# Designing a minibinder against an ArsR family regulator

The target was an ArsR family transcriptional regulator from Haloprofundus, possibly a single domain of the protein. The site was a largely helical surface, with a strand and loops at its edges.

Target sequence: MNGPTATNSPEATELDADEWNELFDALAVDRRRTVLLELVERGAPLSVDALAEAVFERHGPGADAPHAESTAGIECLRIELYHVDLPKLAAADLVAFDEETQRASATERTAASAELLDGLR

The starting design, a 94-residue minibinder: MAKDIKKELIYYVLEEFEDVDEEVLEEIEEELYIYENPRKYYVFARAEEDFAEKVVDYIEEFFENLGFEVVYFDAFKYKGKYSIYFIFEKLEAR

The predicted pose of the binder on its target:
Amino acid sequence: MNGPTATNSPEATELDADEWNELFDALAVDRRRTVLLELVERGAPLSVDALAEAVFERHGPGADAPHAESTAGIECLRIELYHVDLPKLAAADLVAFDEETQRASATERTAASAELLDGLR
Amino acid sequence: MAKDIKKELIYYVLEEFEDVDEEVLEEIEEELYIYENPRKYYVFARAEEDFAEKVVDYIEEFFENLGFEVVYFDAFKYKGKYSIYFIFEKLEAR
Repeated sequence: MNGPTATNSPEATELDADEWNELFDALAVDRRRTVLLELVERGAPLSVDALAEAVFERHGPGADAPHAESTAGIECLRIELYHVDLPKLAAADLVAFDEETQRASATERTAASAELLDGLR
Repeated sequence: MAKDIKKELIYYVLEEFEDVDEEVLEEIEEELYIYENPRKYYVFARAEEDFAEKVVDYIEEFFENLGFEVVYFDAFKYKGKYSIYFIFEKLEAR
């Protein structure tokens, strides 16, 4: 049995500077953090509709939707999630987003960051 | 929901810009989504990398000409294209 020399163990999924910036940008918005926490808590894919409802319930009338307390307000959240937030989270490898079925799930990177996300609650 | 404001944007671009690429207009027709409330516009677009700057300029100039100002802007690469997001808010006028 030779002594392990960590000459080149697979990189722990450490982030370089650009990846850190993407992660911080993705996490700067309360809406996106809520999405990640919901996906981690669920442990299974959620639809865009379900995520929009969760965001609306968490942030209520304070959401930056055109009509925060109406169906139109939830529809605006759904549109933002579909067009901006989920793509941005997917680009940062925090979610797997399926545009065809409109479902998203947390990646291993998000699960590994769960304590940090919980601390930001 | 009627897309009159998107048609107005396209007419503005055709009138105010020279040598507008038909592929850019086609992307605007297909990939631009505008959501409005009384004082704000929420504008979403996707554009090929080569067209993204023009699409950004067209959107920004159109809404600023209508008396709105940019209160939020983001653009990021996603699946080979740029996702573009604006929030415009009506300028206070007296």

Every structure and binding effect described here came from computation, with nothing measured.

The binder faced the target with a four-stranded sheet. Its Y33, Y35, F44, F76, Y78 and Y85 lay along the target's helical stretch from C76 to A90, while its D74 and K79 paired with target K88 and E99. Each variant was built on the current lead and compared with it.

## S83V and I87K

With S83V and I87K, both on strand 4, the design ranked higher and became the current lead. Serine had grazed target H83, and valine also reached P87. I87 had made no lasting contact, whereas lysine came just within reach of the target's acidic E80. Elsewhere, binder R46 gained a salt bridge to target E99, and Y42 left target P66. Better charge matching may have helped, though neither mutation was tested alone.

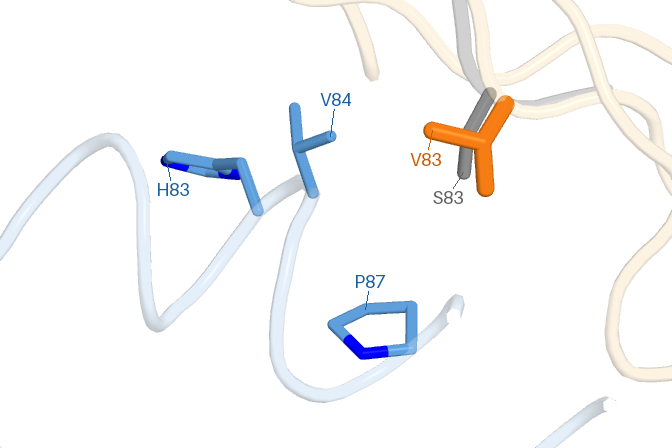
S83V near target H83, V84 and P87, with the old side chain gray, the new one orange and target residues blue. Here and below, any dashes link polar atoms that lie close in one sampled model; the text goes by what most predictions agree on, which may be fewer bonds.

## E36Q and N37I

E36Q and N37I, on strand 1, were predicted to improve binding, and both were carried forward. Position 36 stayed clear of the target, while 37 went from no stable contact to brushing target A65. Binder K87 also gained a salt bridge to target D64, so the benefit may have been partly indirect.

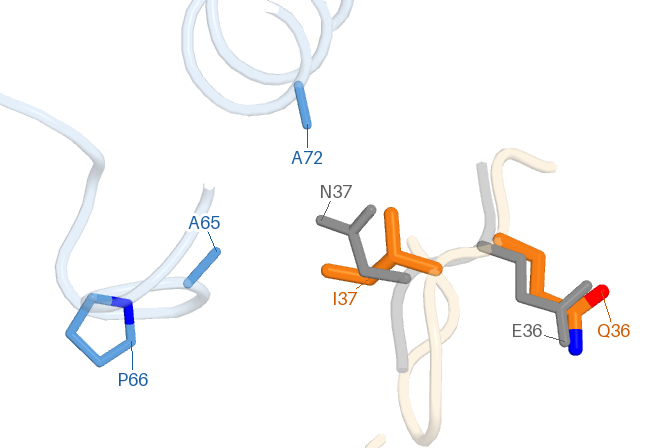
N37I and E36Q with target A65, P66 and A72.

## Y35I and K40R

The variant carrying Y35I and K40R ranked far lower. On strand 1, Y35 had covered target C76 and I79, but the shorter isoleucine reached only I79. On strand 2, K40 had rested against target D64 and hydrogen-bonded to its backbone. Arginine kept the charge but neither contact, and binder Y42 lost target C76 too.

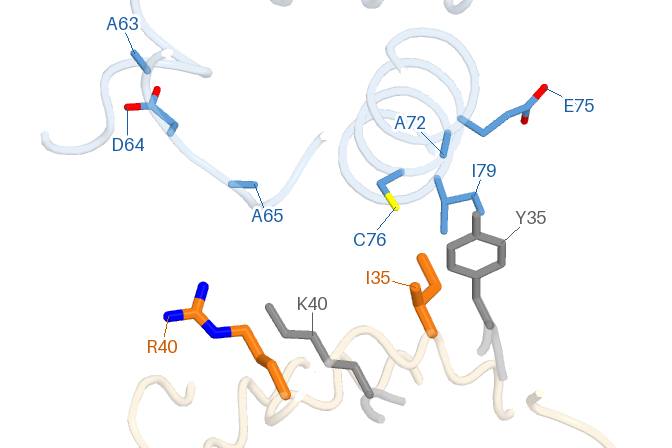
K40R and Y35I with target residues including D64, C76 and I79.

## K6R and Y85E

Together, K6R and Y85E were predicted to impair binding. Position 6, in helix 1, touched the target in neither form. On strand 4, Y85 had lain against target E80 and V84, with a hydrogen bond to E80. Glutamate kept only V84 and set like charges side by side, a plausible cost in this setting. Binder K40 also lost its hydrogen bond, and Y42 its contact with target C76.

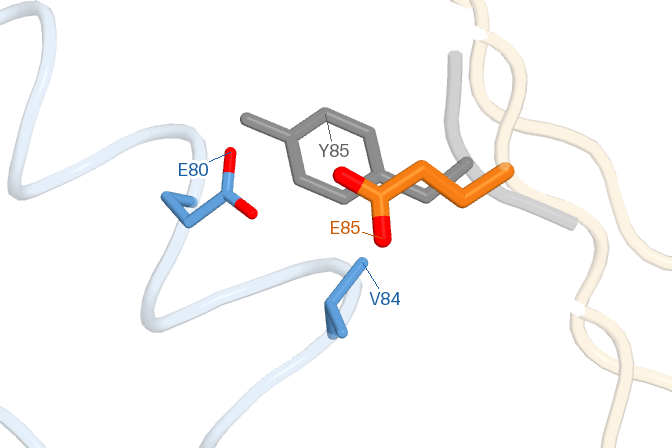
Y85E beside target E80 and V84.

## Y33K and F76D

Y33K with F76D ranked far lower, and the binder could no longer be placed reliably. Y33, on strand 1, had covered target I79 and H83. F76, on strand 3, had sat against target V84, P87 and K88. Burying a charge is costly, so these largely nonpolar patches probably suited the rings better.

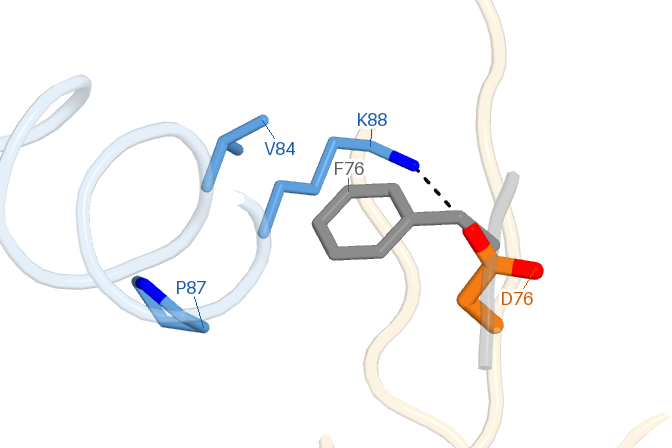
F76D with target V84, P87 and K88.

## Y35R and K40L

The design was predicted to bind worse with Y35R and K40L. Arginine kept target C76 but gave up I79. Leucine still leaned on target D64, without lysine's hydrogen bond. Binder I37 picked up D64, but Y42 lost target C76, and both Y85 and K87 let go of target E80.

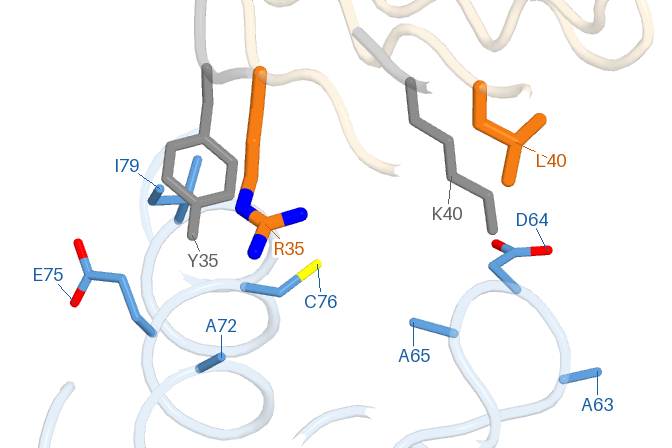
Y35R and K40L with target residues including D64, C76 and I79.

## Y35V and K87N

Combining Y35V and K87N was predicted to impair binding severely. Valine, like isoleucine, held target I79 but missed C76. K87 had formed salt bridges with target D64 and E80, while the short, neutral asparagine engaged neither. Binder Y42 and Y78 also lost target D64 and A91, respectively. Either mutation could have driven the drop.

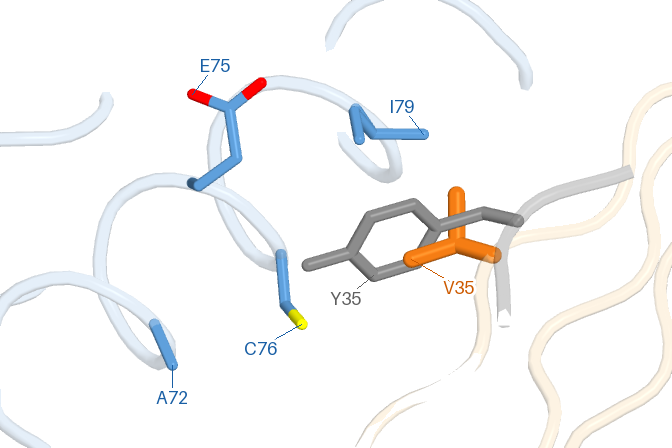
Y35V with target A72, E75, C76 and I79.

## K40L, Y42M and Y85E

K40L, Y42M and Y85E together ranked higher, and this variant became the current lead. Leucine again kept target D64 without the hydrogen bond, and glutamate again held V84 while crowding E80's charge. On strand 2, Y42 had pressed against target D64 and C76, whereas methionine only skimmed D64 and I79. Meanwhile, binder Y35 gained packing and a hydrogen bond with target H83, and I37 settled against D64.

K40L and Y85E had each appeared in a lower-ranking variant, so context evidently mattered. Flexible methionine may have let its neighbors fit better, but Y42M was never isolated.

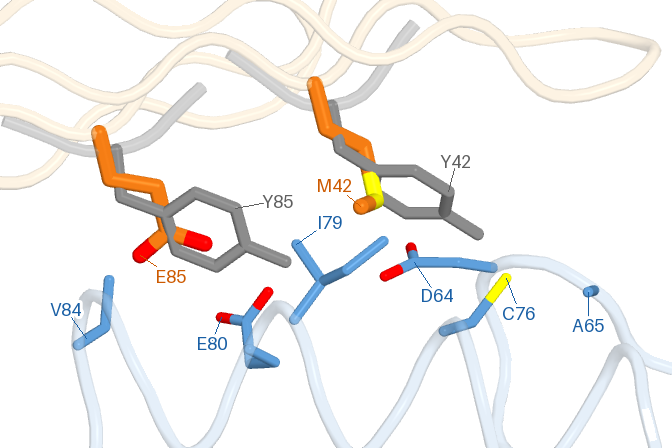
Y42M and Y85E with target residues including D64, C76, I79, E80 and V84.

## F17L, E27I and V71I

F17L, E27I and V71I left the ranking about the same and were not kept. These loop, helix 2 and strand 3 positions had no lasting target contact before or after.

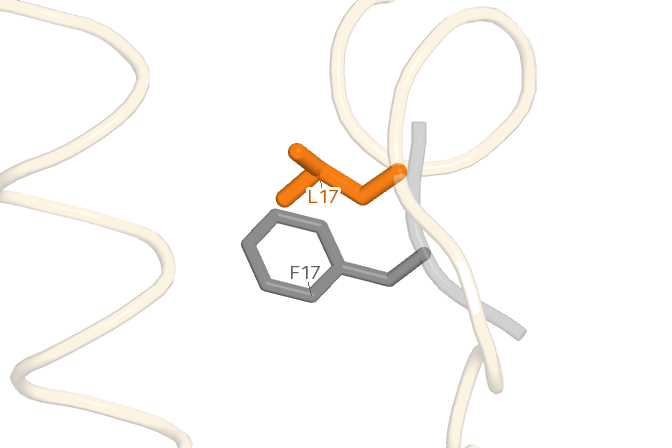
F17L, with no target residue close enough to draw.

## L40M and Y78A

A variant with L40M and Y78A was predicted to bind worse. Methionine preserved leucine's contact with target D64. On strand 3, however, Y78 had spanned target P87, A90 and A91 and hydrogen-bonded to E99, while alanine only grazed P87 and A91. Losing the ring and its hydroxyl was the likelier cause.

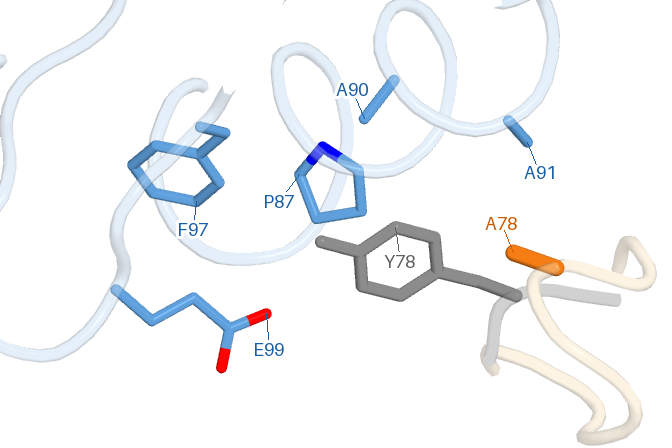
Y78A with target P87, A90, A91, F97 and E99.

## E22K, R39D and R94Q

Predicted binding hardly changed with E22K, R39D and R94Q, and the current lead stood. All altered charge, but in helix 2 and loops, where neither old nor new side chains engaged the target.

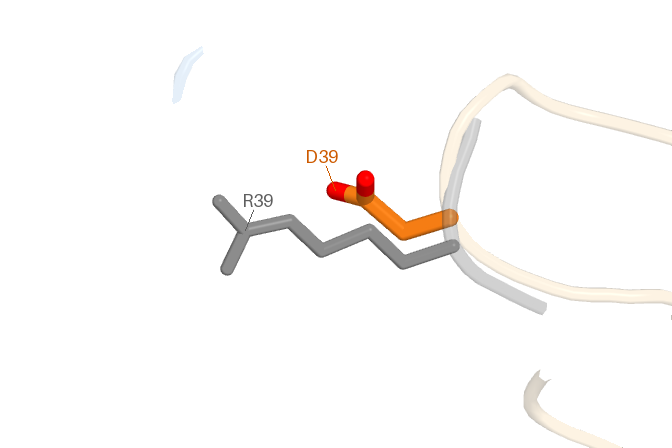
R39D, with no target residue within drawing range.

## A2V, L14V and L66K

A2V, L14V and L66K ranked roughly level with the current lead and were dropped. Located near the N-terminus and in helices 1 and 3, all remained outside the interface.

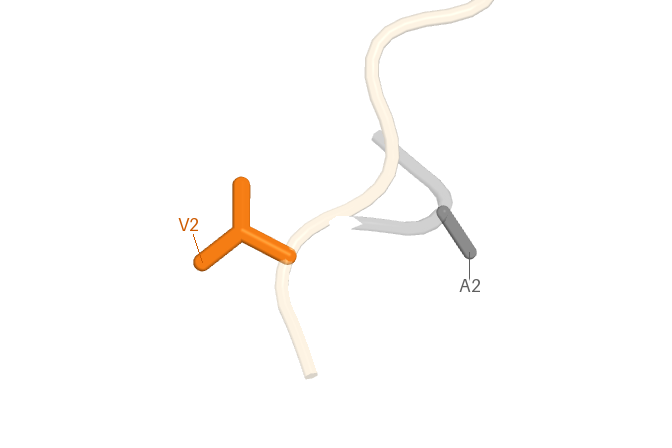
A2V, with the old binder laid onto the new pose and no target residue near enough to show.

## Y35S, D74Q and F76Q

With Y35S, D74Q and F76Q, the design ranked far lower and its position on the target became uncertain. Y35 had held target I79 and H83. On strand 3, D74 had paired with target K88, and F76 had covered V84, P87 and K88. Neutral polar replacements presumably could supply neither the broad nonpolar surface nor the charge.

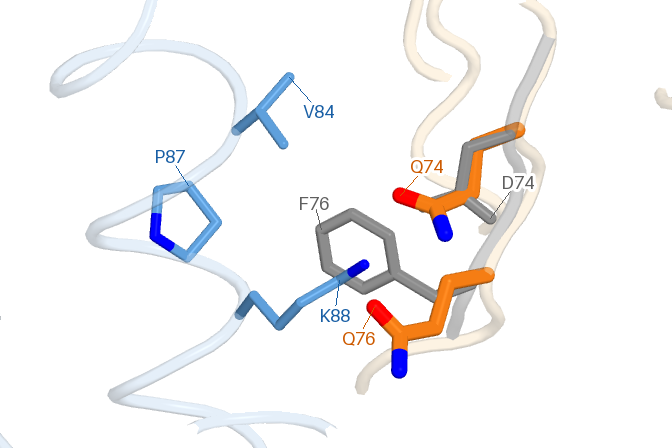
F76Q and D74Q with target V84, P87 and K88, the variant laid onto the earlier design's pose.

## A45F, Y78W and K87I

A45F, Y78W and K87I were predicted to impair binding. Position 45, on strand 2, made no contact either way. Tryptophan kept tyrosine's packing and added target F97 and E99, but lost the hydrogen bond. Isoleucine gave up K87's salt bridges to target D64 and E80. The binder shifted, with M42 meeting E80 while I37 and L40 left D64. Broader contact at 78 apparently could not offset these losses.

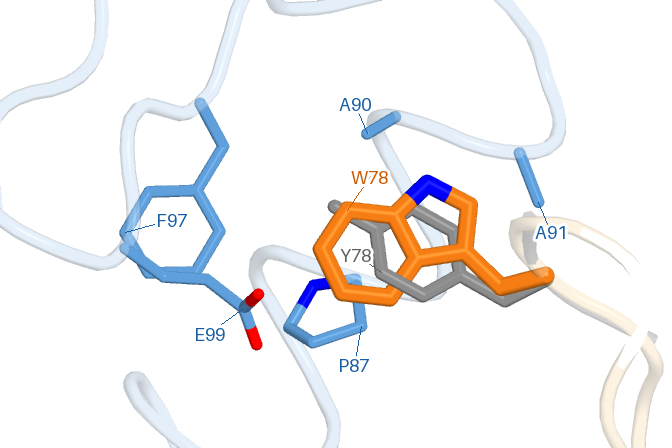
Y78W with target P87, A90, A91, F97 and E99.

## L40K, D74S and F76S

The combination of L40K, D74S and F76S ranked far lower. Lysine added a salt bridge to target D64 and a hydrogen bond to the A63 backbone. But S74 offered target K88 a hydrogen bond in place of a salt bridge, and S76 lost V84 and P87, scarcely reaching K88. Binder V83 gained target V84, while Y78 lost A91. Stripping down strand 3 probably outweighed the gains.

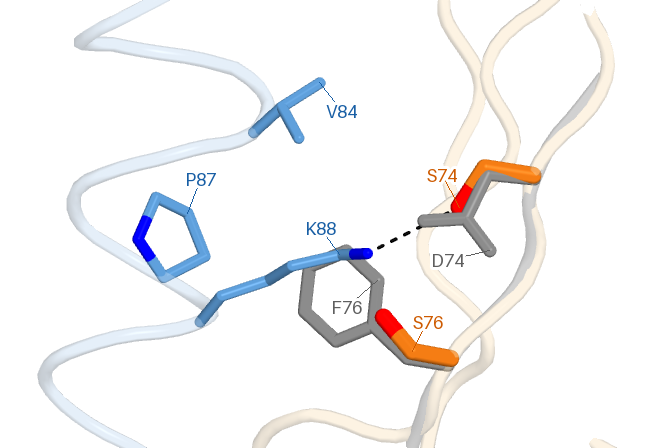
F76S and D74S with target V84, P87 and K88.

## Y58A and E92P

Y58A and E92P made little difference to predicted binding and were not adopted. Neither position, in helix 3 and the C-terminal tail, contacted the target before or after.

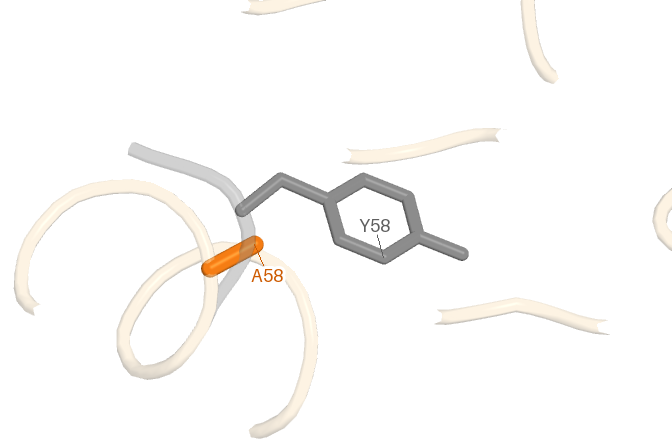
Y58A, with no target residue close enough to appear.

## The overall best design

The best design carried E36Q, N37I, K40L, Y42M, S83V, Y85E and I87K. It ranked far higher than the start, with a confidently predicted interface.

Final sequence: MAKDIKKELIYYVLEEFEDVDEEVLEEIEEELYIYQIPRLYMVFARAEEDFAEKVVDYIEEFFENLGFEVVYFDAFKYKGKYVIEFKFEKLEAR

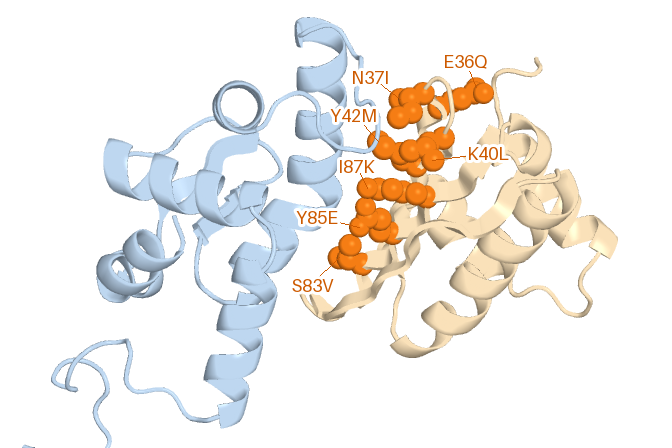
The final complex, with the target pale blue, the binder pale orange and side chains differing from the start as orange spheres.

## What this target wants from a binder

The predictions favored aromatic side chains along the target's helical surface: binder Y33 and Y35 around I79 and H83, F76 over V84 and P87, and Y78 across P87, A90 and A91 with its hydroxyl reaching E99. F44 also sat on this surface but was never varied. Around the rim, the favored design matched charges, pairing binder K87 with target D64 and E80, D74 with K88, and R46 with E99. Nonpolar I37 and L40 rested against target D64, while the choices at 40, 42 and 85 seemed to depend on their surroundings.

The predictions argued against replacing Y35, F76 or Y78, or removing the charge at 74 or 87. Every variant that did so ranked lower, although each carried other mutations too. Variants changed only away from the interface offered no predicted gain.